# Nanobody variants against an archaeal thioredoxin-like fold domain-containing protein

Target sequence: MILKLFIKKDCPKYPAAKALIKHVENRIKTDILDMDTVEGLSEALYYDAIASSIIILDHDKNIVGRFIDDMPSVEELNKLAK

Starting nanobody, numbered sequentially along the chain: QVQLVETGGGSVQAGDSLTLSCAASERHLKVAAMGWYRQVPGKEREPVAALDVEESKENYADSVEGRFTISRDNAKNTMYLRMSSLKPEDTAVYYCAASFLVGGHYTFSYWGQGTQVTVSS

A model of the two together, with the target as the first chain:
Amino acid sequence: MILKLFIKKDCPKYPAAKALIKHVENRIKTDILDMDTVEGLSEALYYDAIASSIIILDHDKNIVGRFIDDMPSVEELNKLAK
Amino acid sequence: QVQLVETGGGSVQAGDSLTLSCAASERHLKVAAMGWYRQVPGKEREPVAALDVEESKENYADSVEGRFTISRDNAKNTMYLRMSSLKPEDTAVYYCAASFLVGGHYTFSYWGQGTQVTVSS
């Protein structure tokens, strides 16, 4: 399972998003995509994540979760990982 | 339903310039974000340039920085990639992609069919 965070570094929600990643990073592969870079914005276009804050992929890279202007709880992430 | 139509590809000499165009079929839709990608056969598709329209922020791959310019014409709903100082290494199929803002919501991304750029030394 991969958690991809699409965000700009000046976003007010960035500190909270980093805290979530720190809580789960030893159990879930995490990927922070800075939408102020060509790589981050291009990947946001690829995953249809221009509006999305967090995208969850399974091991086959299928999208199993999308969180727009919101963050999943640790409980929600644990359910998706099972 | 939106279609992206790419034009401007072709064969040129090293050092030449070329401008790619990507026109959206729905001229009234606002572009939210756009990108240009390229792919050499046998390699992964790579980002070349991307534009966040709301922030007016252009971003470029290191390999094209200072040589390529991404832009848009709001009135025509057309997106461009101006390529200057072309090198044989720029030879690839180029794709455009865009997401639009409709009724305050971002659309899924739309992709062009690709256009070939060939640069001879």
């Amino acid at each position: 399972m991969i958690l991809k965070l699409f965000i700009k570094k000046d976003c007010p929600k960035y500190p909270a998003a980093k805290a979530l990643i720190k809580h789960v990073e030893n159990r879930i592969k995490t990927d922070i995509l800075d939408m102020d870079t060509v790589e981050g914005l291009s990947e946001a276009l690829y995953y249809d994540a221009i509006a999305s804050s967090i995208i969850i992929l399974d091991h086959d890279k299928n999208i199993v979760g999308r969180f727009i202007d919101d963050m999943p709880s640790v409980e929600e992430l644990n359910k998706l990982a099972k | 339903q939106v279609q992206l139509v790419e034009t401007g590809g072709g064969s040129v000499q090293a050092g030449d310039s070329l401008t790619l165009s990507c026109a959206a079929s729905e001229r009234h839709l606002k572009v939210a974000a756009m990108g240009w990608y390229r792919q050499v056969p046998g390699k992964e598709r790579e980002p070349v340039a991307a534009l966040d329209v709301e922030e007016s922020k252009e971003n470029y791959a290191d390999s094209v920085e200072g040589r390529f310019t991404i832009s848009r014409d709001n009135a025509k709903n057309t997106m461009y990639l101006r390529m200057s100082s072309l090198k044989p290494e720029d030879t690839a199929v180029y794709y455009c992609a865009a997401s639009f803002l409709v009724g305050g919501h971002y659309t899924f991304s739309y992709w062009g069919q690709g256009t070939q750029v060939t640069v001879s030394s």

All structures and binding effects described here are computed, not observed in experiments.

## CDR2 and the target's K8

Note: A50E/D52N is expected to weaken the complex with the target. In the parent sequence, binder A50 rests against target V38 and L41, and binder D52 forms a salt bridge with target K8. The variant cannot be placed reliably. Putting a charge on a hydrophobic patch and neutralizing a salt-bridge partner are both plausible costs.

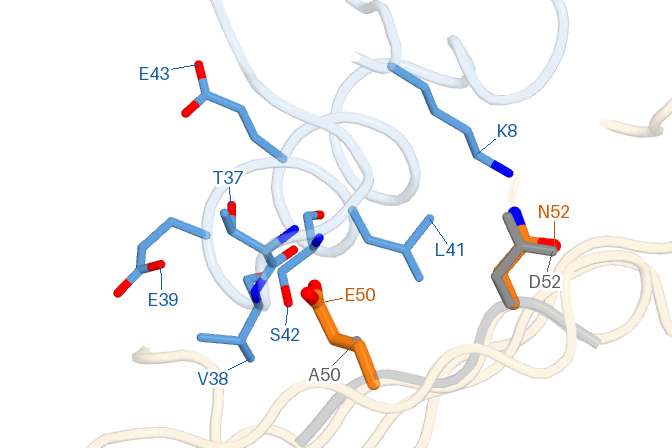
A50E/D52N overlaid on the parent's complex near target K8, V38 and L41, with old side chains gray, new ones orange and target residues blue. These views use one predicted model apiece and draw its polar contacts as dashes; the discussion ignores those that don't recur across predictions.

Predicted binding after D52I/Y106L is worse than that of the parent sequence. Isoleucine cannot pair with target K8, and leucine replaces the CDR3 ring that lies against target I50 and A51. No dependable binding arrangement emerges, and either loss could be responsible.

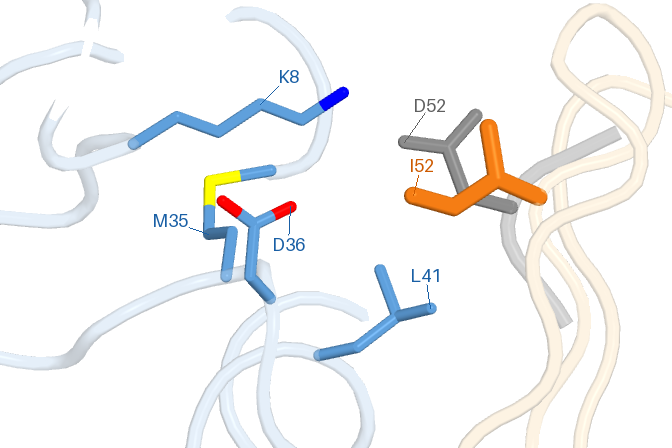
D52I overlaid on the parent's complex, with target K8, M35, D36 and L41.

## CDR3 and the target's D48–A51 loop

In the presence of S56N/F108K, modelled binding appears enhanced. Binder position 56 has no lasting contact with either side chain. Binder F108 leans on target D48, whereas K108 only grazes it. Lysine may suit this acidic neighborhood, but no salt bridge appears and the contacts do not explain the gain. Both mutations enter the parent sequence.

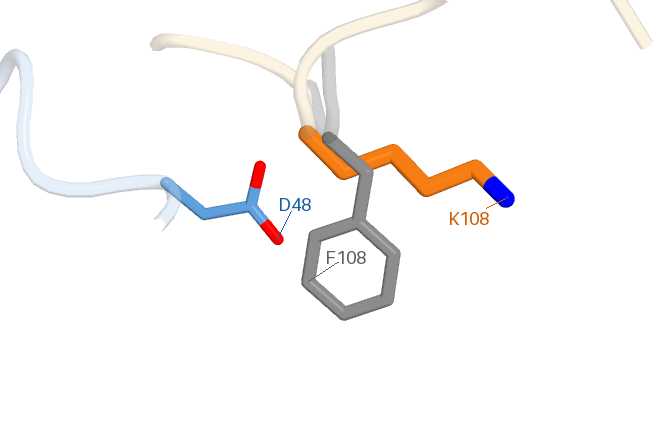
F108K beside target D48.

A change is made to the binder: S99M/H105R. The predicted outcome is a decline in binding. Binder S99 just reaches target L45 and I50, while the longer methionine settles against D48 and I50. Binder position 105 stays out of steady contact. Elsewhere, binder S109 loses its packing against target L45, which may outweigh what methionine adds.

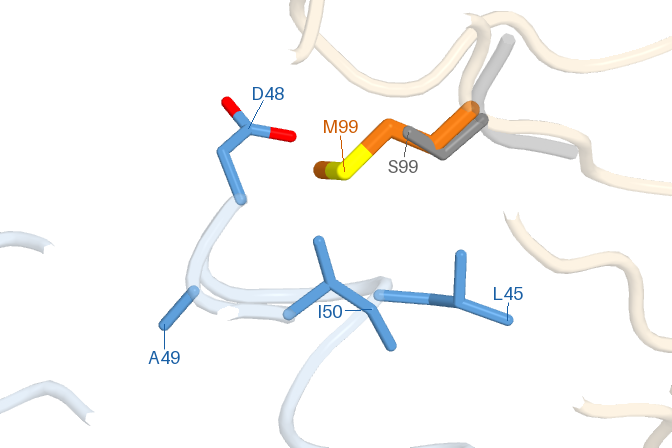
S99M with target L45, D48, A49 and I50.

Here E55T/Y106L is examined. Computed binding is greatly diminished, and the variant finds no convincing placement. Binder E55 lies along target K8 and forms a salt bridge with it, despite the like charge of target D36 nearby. Threonine gives up that charge and reach, while leucine again removes the ring beside target I50 and A51. The two effects cannot be separated.

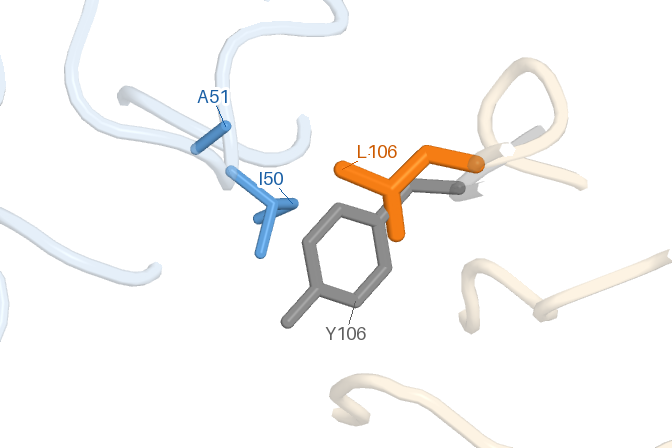
Y106L beside target I50 and A51.

Note: A97V/Y106W is expected to weaken the complex. Binder V97 presses on target L45, which alanine scarcely reaches. Binder W106 keeps the contact with target I50 and trades A51 for M35 and L41. These added hydrophobic contacts look favorable and leave the decline unexplained.

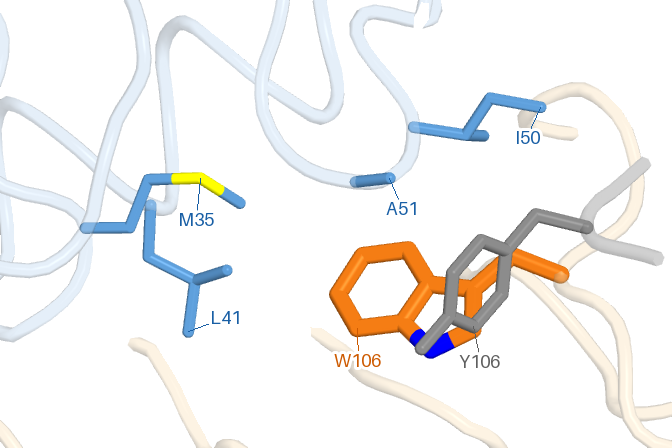
Y106W with target M35, L41, I50 and A51.

## The surface facing the target's V38–Y46 helix

Predicted binding after G35Q/K57N is far worse than that of the parent sequence. Binder G35 lightly brushes target L45, as binder K57 does target D36. The variant has no reliable modelled position on the target. Glycine may leave room for L45 that a polar glutamine would fill, although the loss of a positive charge near D36 could also matter.

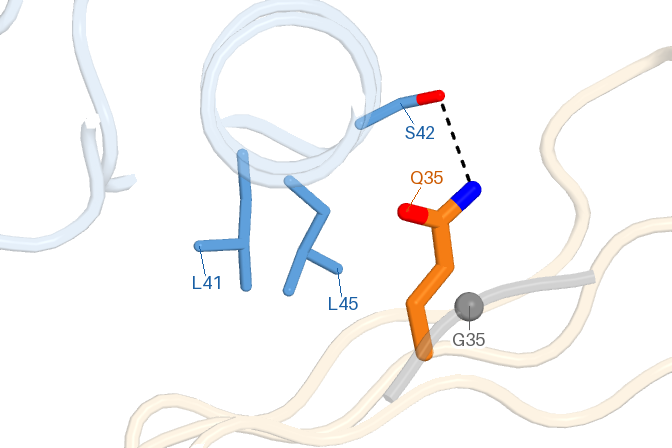
G35Q with target L41, S42 and L45.

In the presence of A50L/L101H, modelled binding appears enhanced. Binder L50 keeps alanine's contacts with target V38 and L41 and extends to S42, while position 101 remains without a steady partner. Binder Y37 gains a hydrogen bond to target S42, binder P47 meets target V38, and binder K57 hydrogen-bonds to the backbone of target D36. Binder Y106 leaves target I50 and A51. A fuller fit against the helix is a likely explanation, though leucine is not tested alone. Both mutations are carried forward.

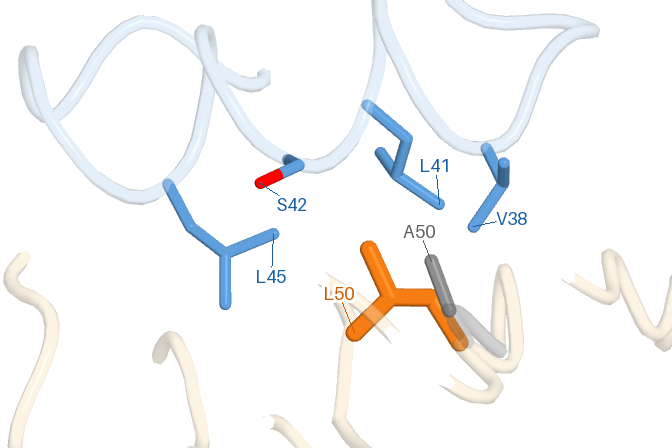
A50L with target V38, L41, S42 and L45.

A change is made to the binder: A33L/N59D. The predicted outcome is a steep decline. Binder L33 bears on target L41, L45 and I50, which alanine only skims. At binder position 59, aspartate keeps target V38, loses T37 and sits near the like-charged E39.

The interface also shifts. Binder E44, R45 and Y106 pick up target K61, Y46 and I50, respectively, while the binder loses Y37's new hydrogen bond to S42, P47's contact with V38 and E55's packing along K8. Crowding, charge repulsion or both may be responsible.

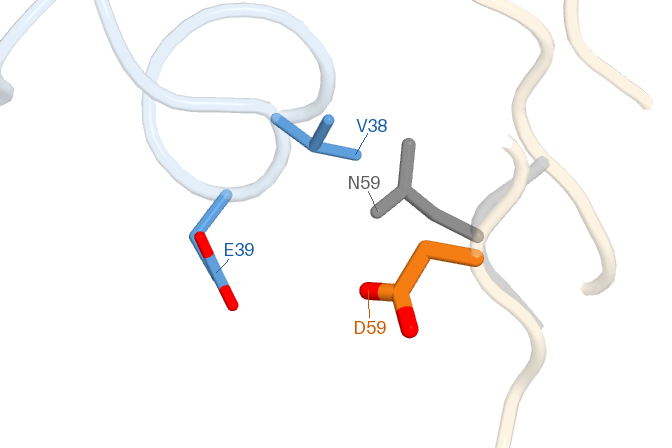
N59D near target V38 and E39, with the earlier binder superimposed on the new complex.

Here D52E/A97P is examined. Computed binding is sharply diminished, even though binder E52 preserves the salt bridge with target K8. Binder P97 lacks alanine's light contact with target L45, and binder K57 loses its hydrogen bond to the target's D36 backbone. These changes seem small for so large a drop. Proline may distort the strand leading into CDR3, but the longer acid could also contribute.

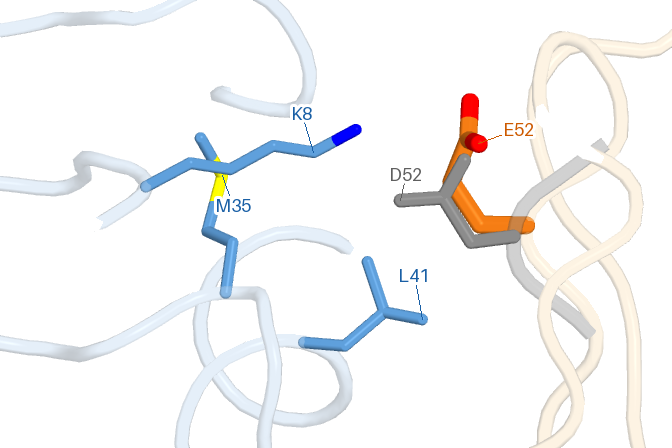
D52E with target K8, M35 and L41.

## CDR3 and CDR2 around the target's helix and loops

Note: H105R/S109T is expected to strengthen the complex. Binder H105 by now touches target D69, and arginine extends that contact to I68. Binder T109 retains everything serine does: it packs against target L45, hydrogen-bonds to the L45 backbone, and bonds to target D48 through both backbone and side chain.

Binder A33 gains target I50 and binder Y37 gains L45 and Y46, while binder S99 slips away from L45. Arginine had no steady partner in S99M/H105R, so its value may depend on the loop's position. The pair joins the parent sequence.

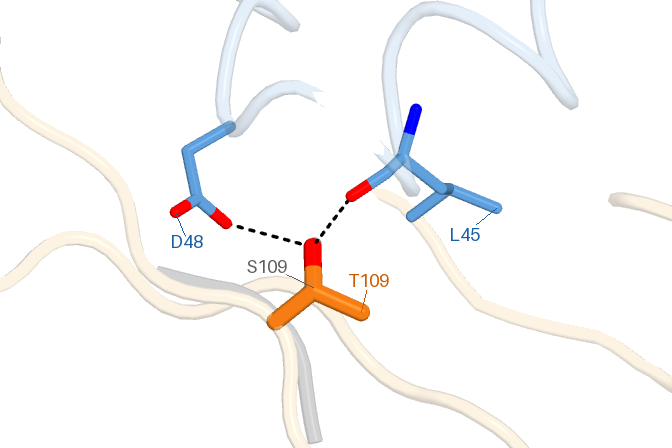
S109T with target L45 and D48.

Predicted binding after N59K/T107Y is on par with that of the parent sequence. Binder K59 adds target D36 and L41 to asparagine's contacts with T37 and V38, but binder K57 loses a salt bridge with D36. Binder Y107 trades threonine's hydrogen bond to the target's D48 backbone for contact with A51. Gains and losses may cancel, and neither mutation is kept.

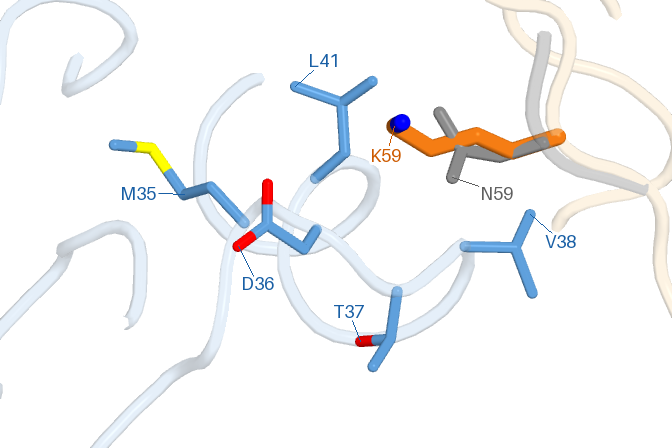
N59K with target M35, D36, T37, V38 and L41.

In the presence of S99D/Y106D, modelled binding appears greatly diminished, with no trustworthy arrangement of the complex. Binder S99 sits at the edge of target L45 and I50, and binder Y106 now rests on target I68. Both aspartates bring charge to hydrophobic surfaces near the target's acidic D48 and D69, probably a poor match.

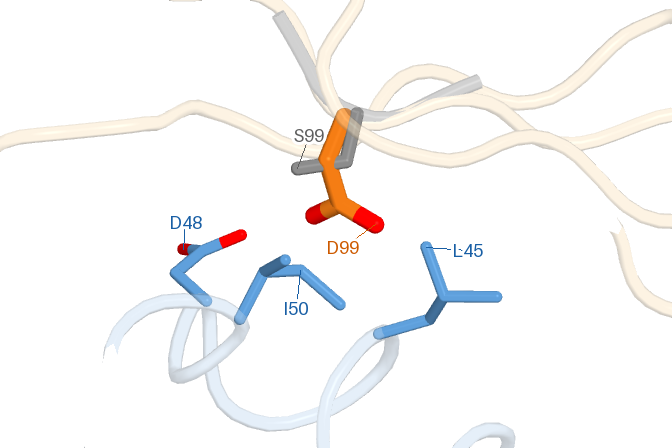
S99D overlaid on the parent's complex, with target L45, D48 and I50.

A change is made to the binder: L50I/S99D. The predicted outcome is a large decline, and the binder again cannot be placed with confidence. Binder L50 spans target V38, L41, S42 and L45, and isoleucine, which branches closer to the backbone, may fit differently. However, S99D is shared with the previous variant and could account for the loss itself.

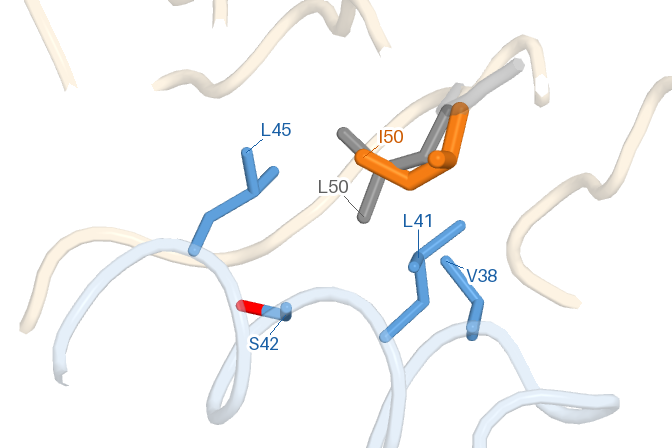
L50I overlaid on the parent's complex, with target V38, L41, S42 and L45.

Here L50F/R105K is examined. Computed binding is strongly diminished. Binder F50 touches the same helix residues as leucine, while binder K105 keeps target I68 but loses D69. Binder A32 and A33 both part from target I50, and binder Y37 loses a hydrogen bond to target S42. The ring may wedge the surfaces apart, though the loss of arginine could matter too.

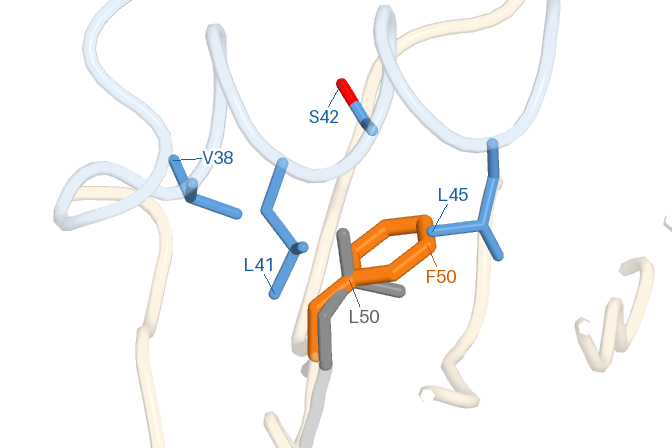
L50F with target V38, L41, S42 and L45.

Note: S99M/T107Y is expected to strengthen the complex. Binder M99 lies against target D48 and A49, replacing serine's faint contacts with L45 and I50. Binder Y107 gives up threonine's hydrogen bond to the D48 backbone and covers target I50 and I68. Binder E54 gains a salt bridge with target K8, while binder A32 and A33 lose I50 and binder Y37 loses L45.

Neither mutation belonged to an improved variant earlier, when the partners and parent sequences differed. The new packing across the target's loops may require this combination or this background. Both are kept.

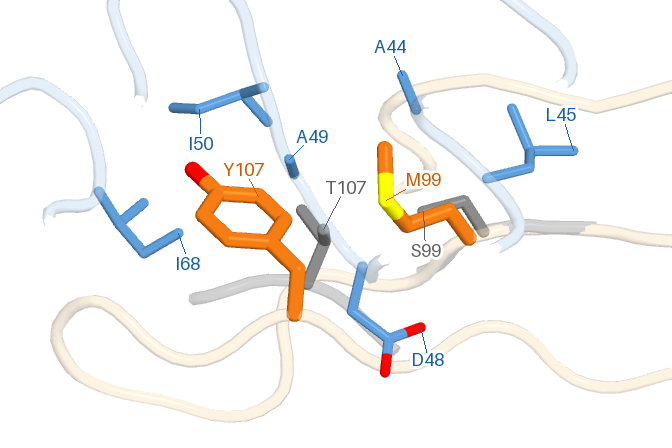
T107Y/S99M with target L45, D48, A49, I50 and I68.

## What the predictions favor

The best design carries A50L/S56N/S99M/L101H/H105R/T107Y/F108K/S109T. It is predicted to bind far better than the starting nanobody, with a confidently modelled interface.

Final sequence: QVQLVETGGGSVQAGDSLTLSCAASERHLKVAAMGWYRQVPGKEREPVALLDVEENKENYADSVEGRFTISRDNAKNTMYLRMSSLKPEDTAVYYCAAMFHVGGRYYKTYWGQGTQVTVSS

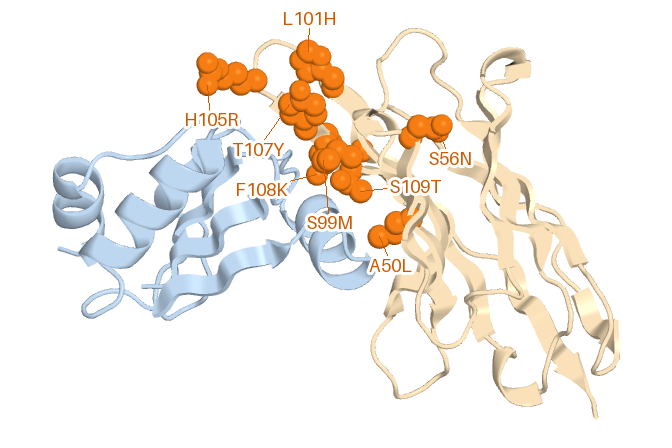
The final complex, with the target pale blue, the binder pale orange and side chains that differ from the start as orange spheres.

Against the target's helix, the predictions favor a mostly hydrophobic binder surface. Leucine at binder position 50 covers V38, L41 and S42, supported by P47. The binder's Y37 hydrogen-bonds to S42 and joins W111 against target Y46, while a neutral N59 meets target T37 and V38.

Target K8 is best met by acids, here binder D52, E54 and E55. In CDR3, a small hydroxyl-bearing residue at 109 hydrogen-bonds to target L45 and D48. Methionine at 99 together with tyrosine at 107 covers target D48–I50 and I68.

The predictions argue against removing the acids facing K8, placing acids at binder positions 50, 59, 99 or 106, enlarging positions 33 or 35, and putting phenylalanine at 50 or proline at 97. Every variant replacing binder Y106 also fares worse. Because all mutations come in pairs, these preferences are inferences about individual positions, and extra contacts alone do not ensure better predicted binding.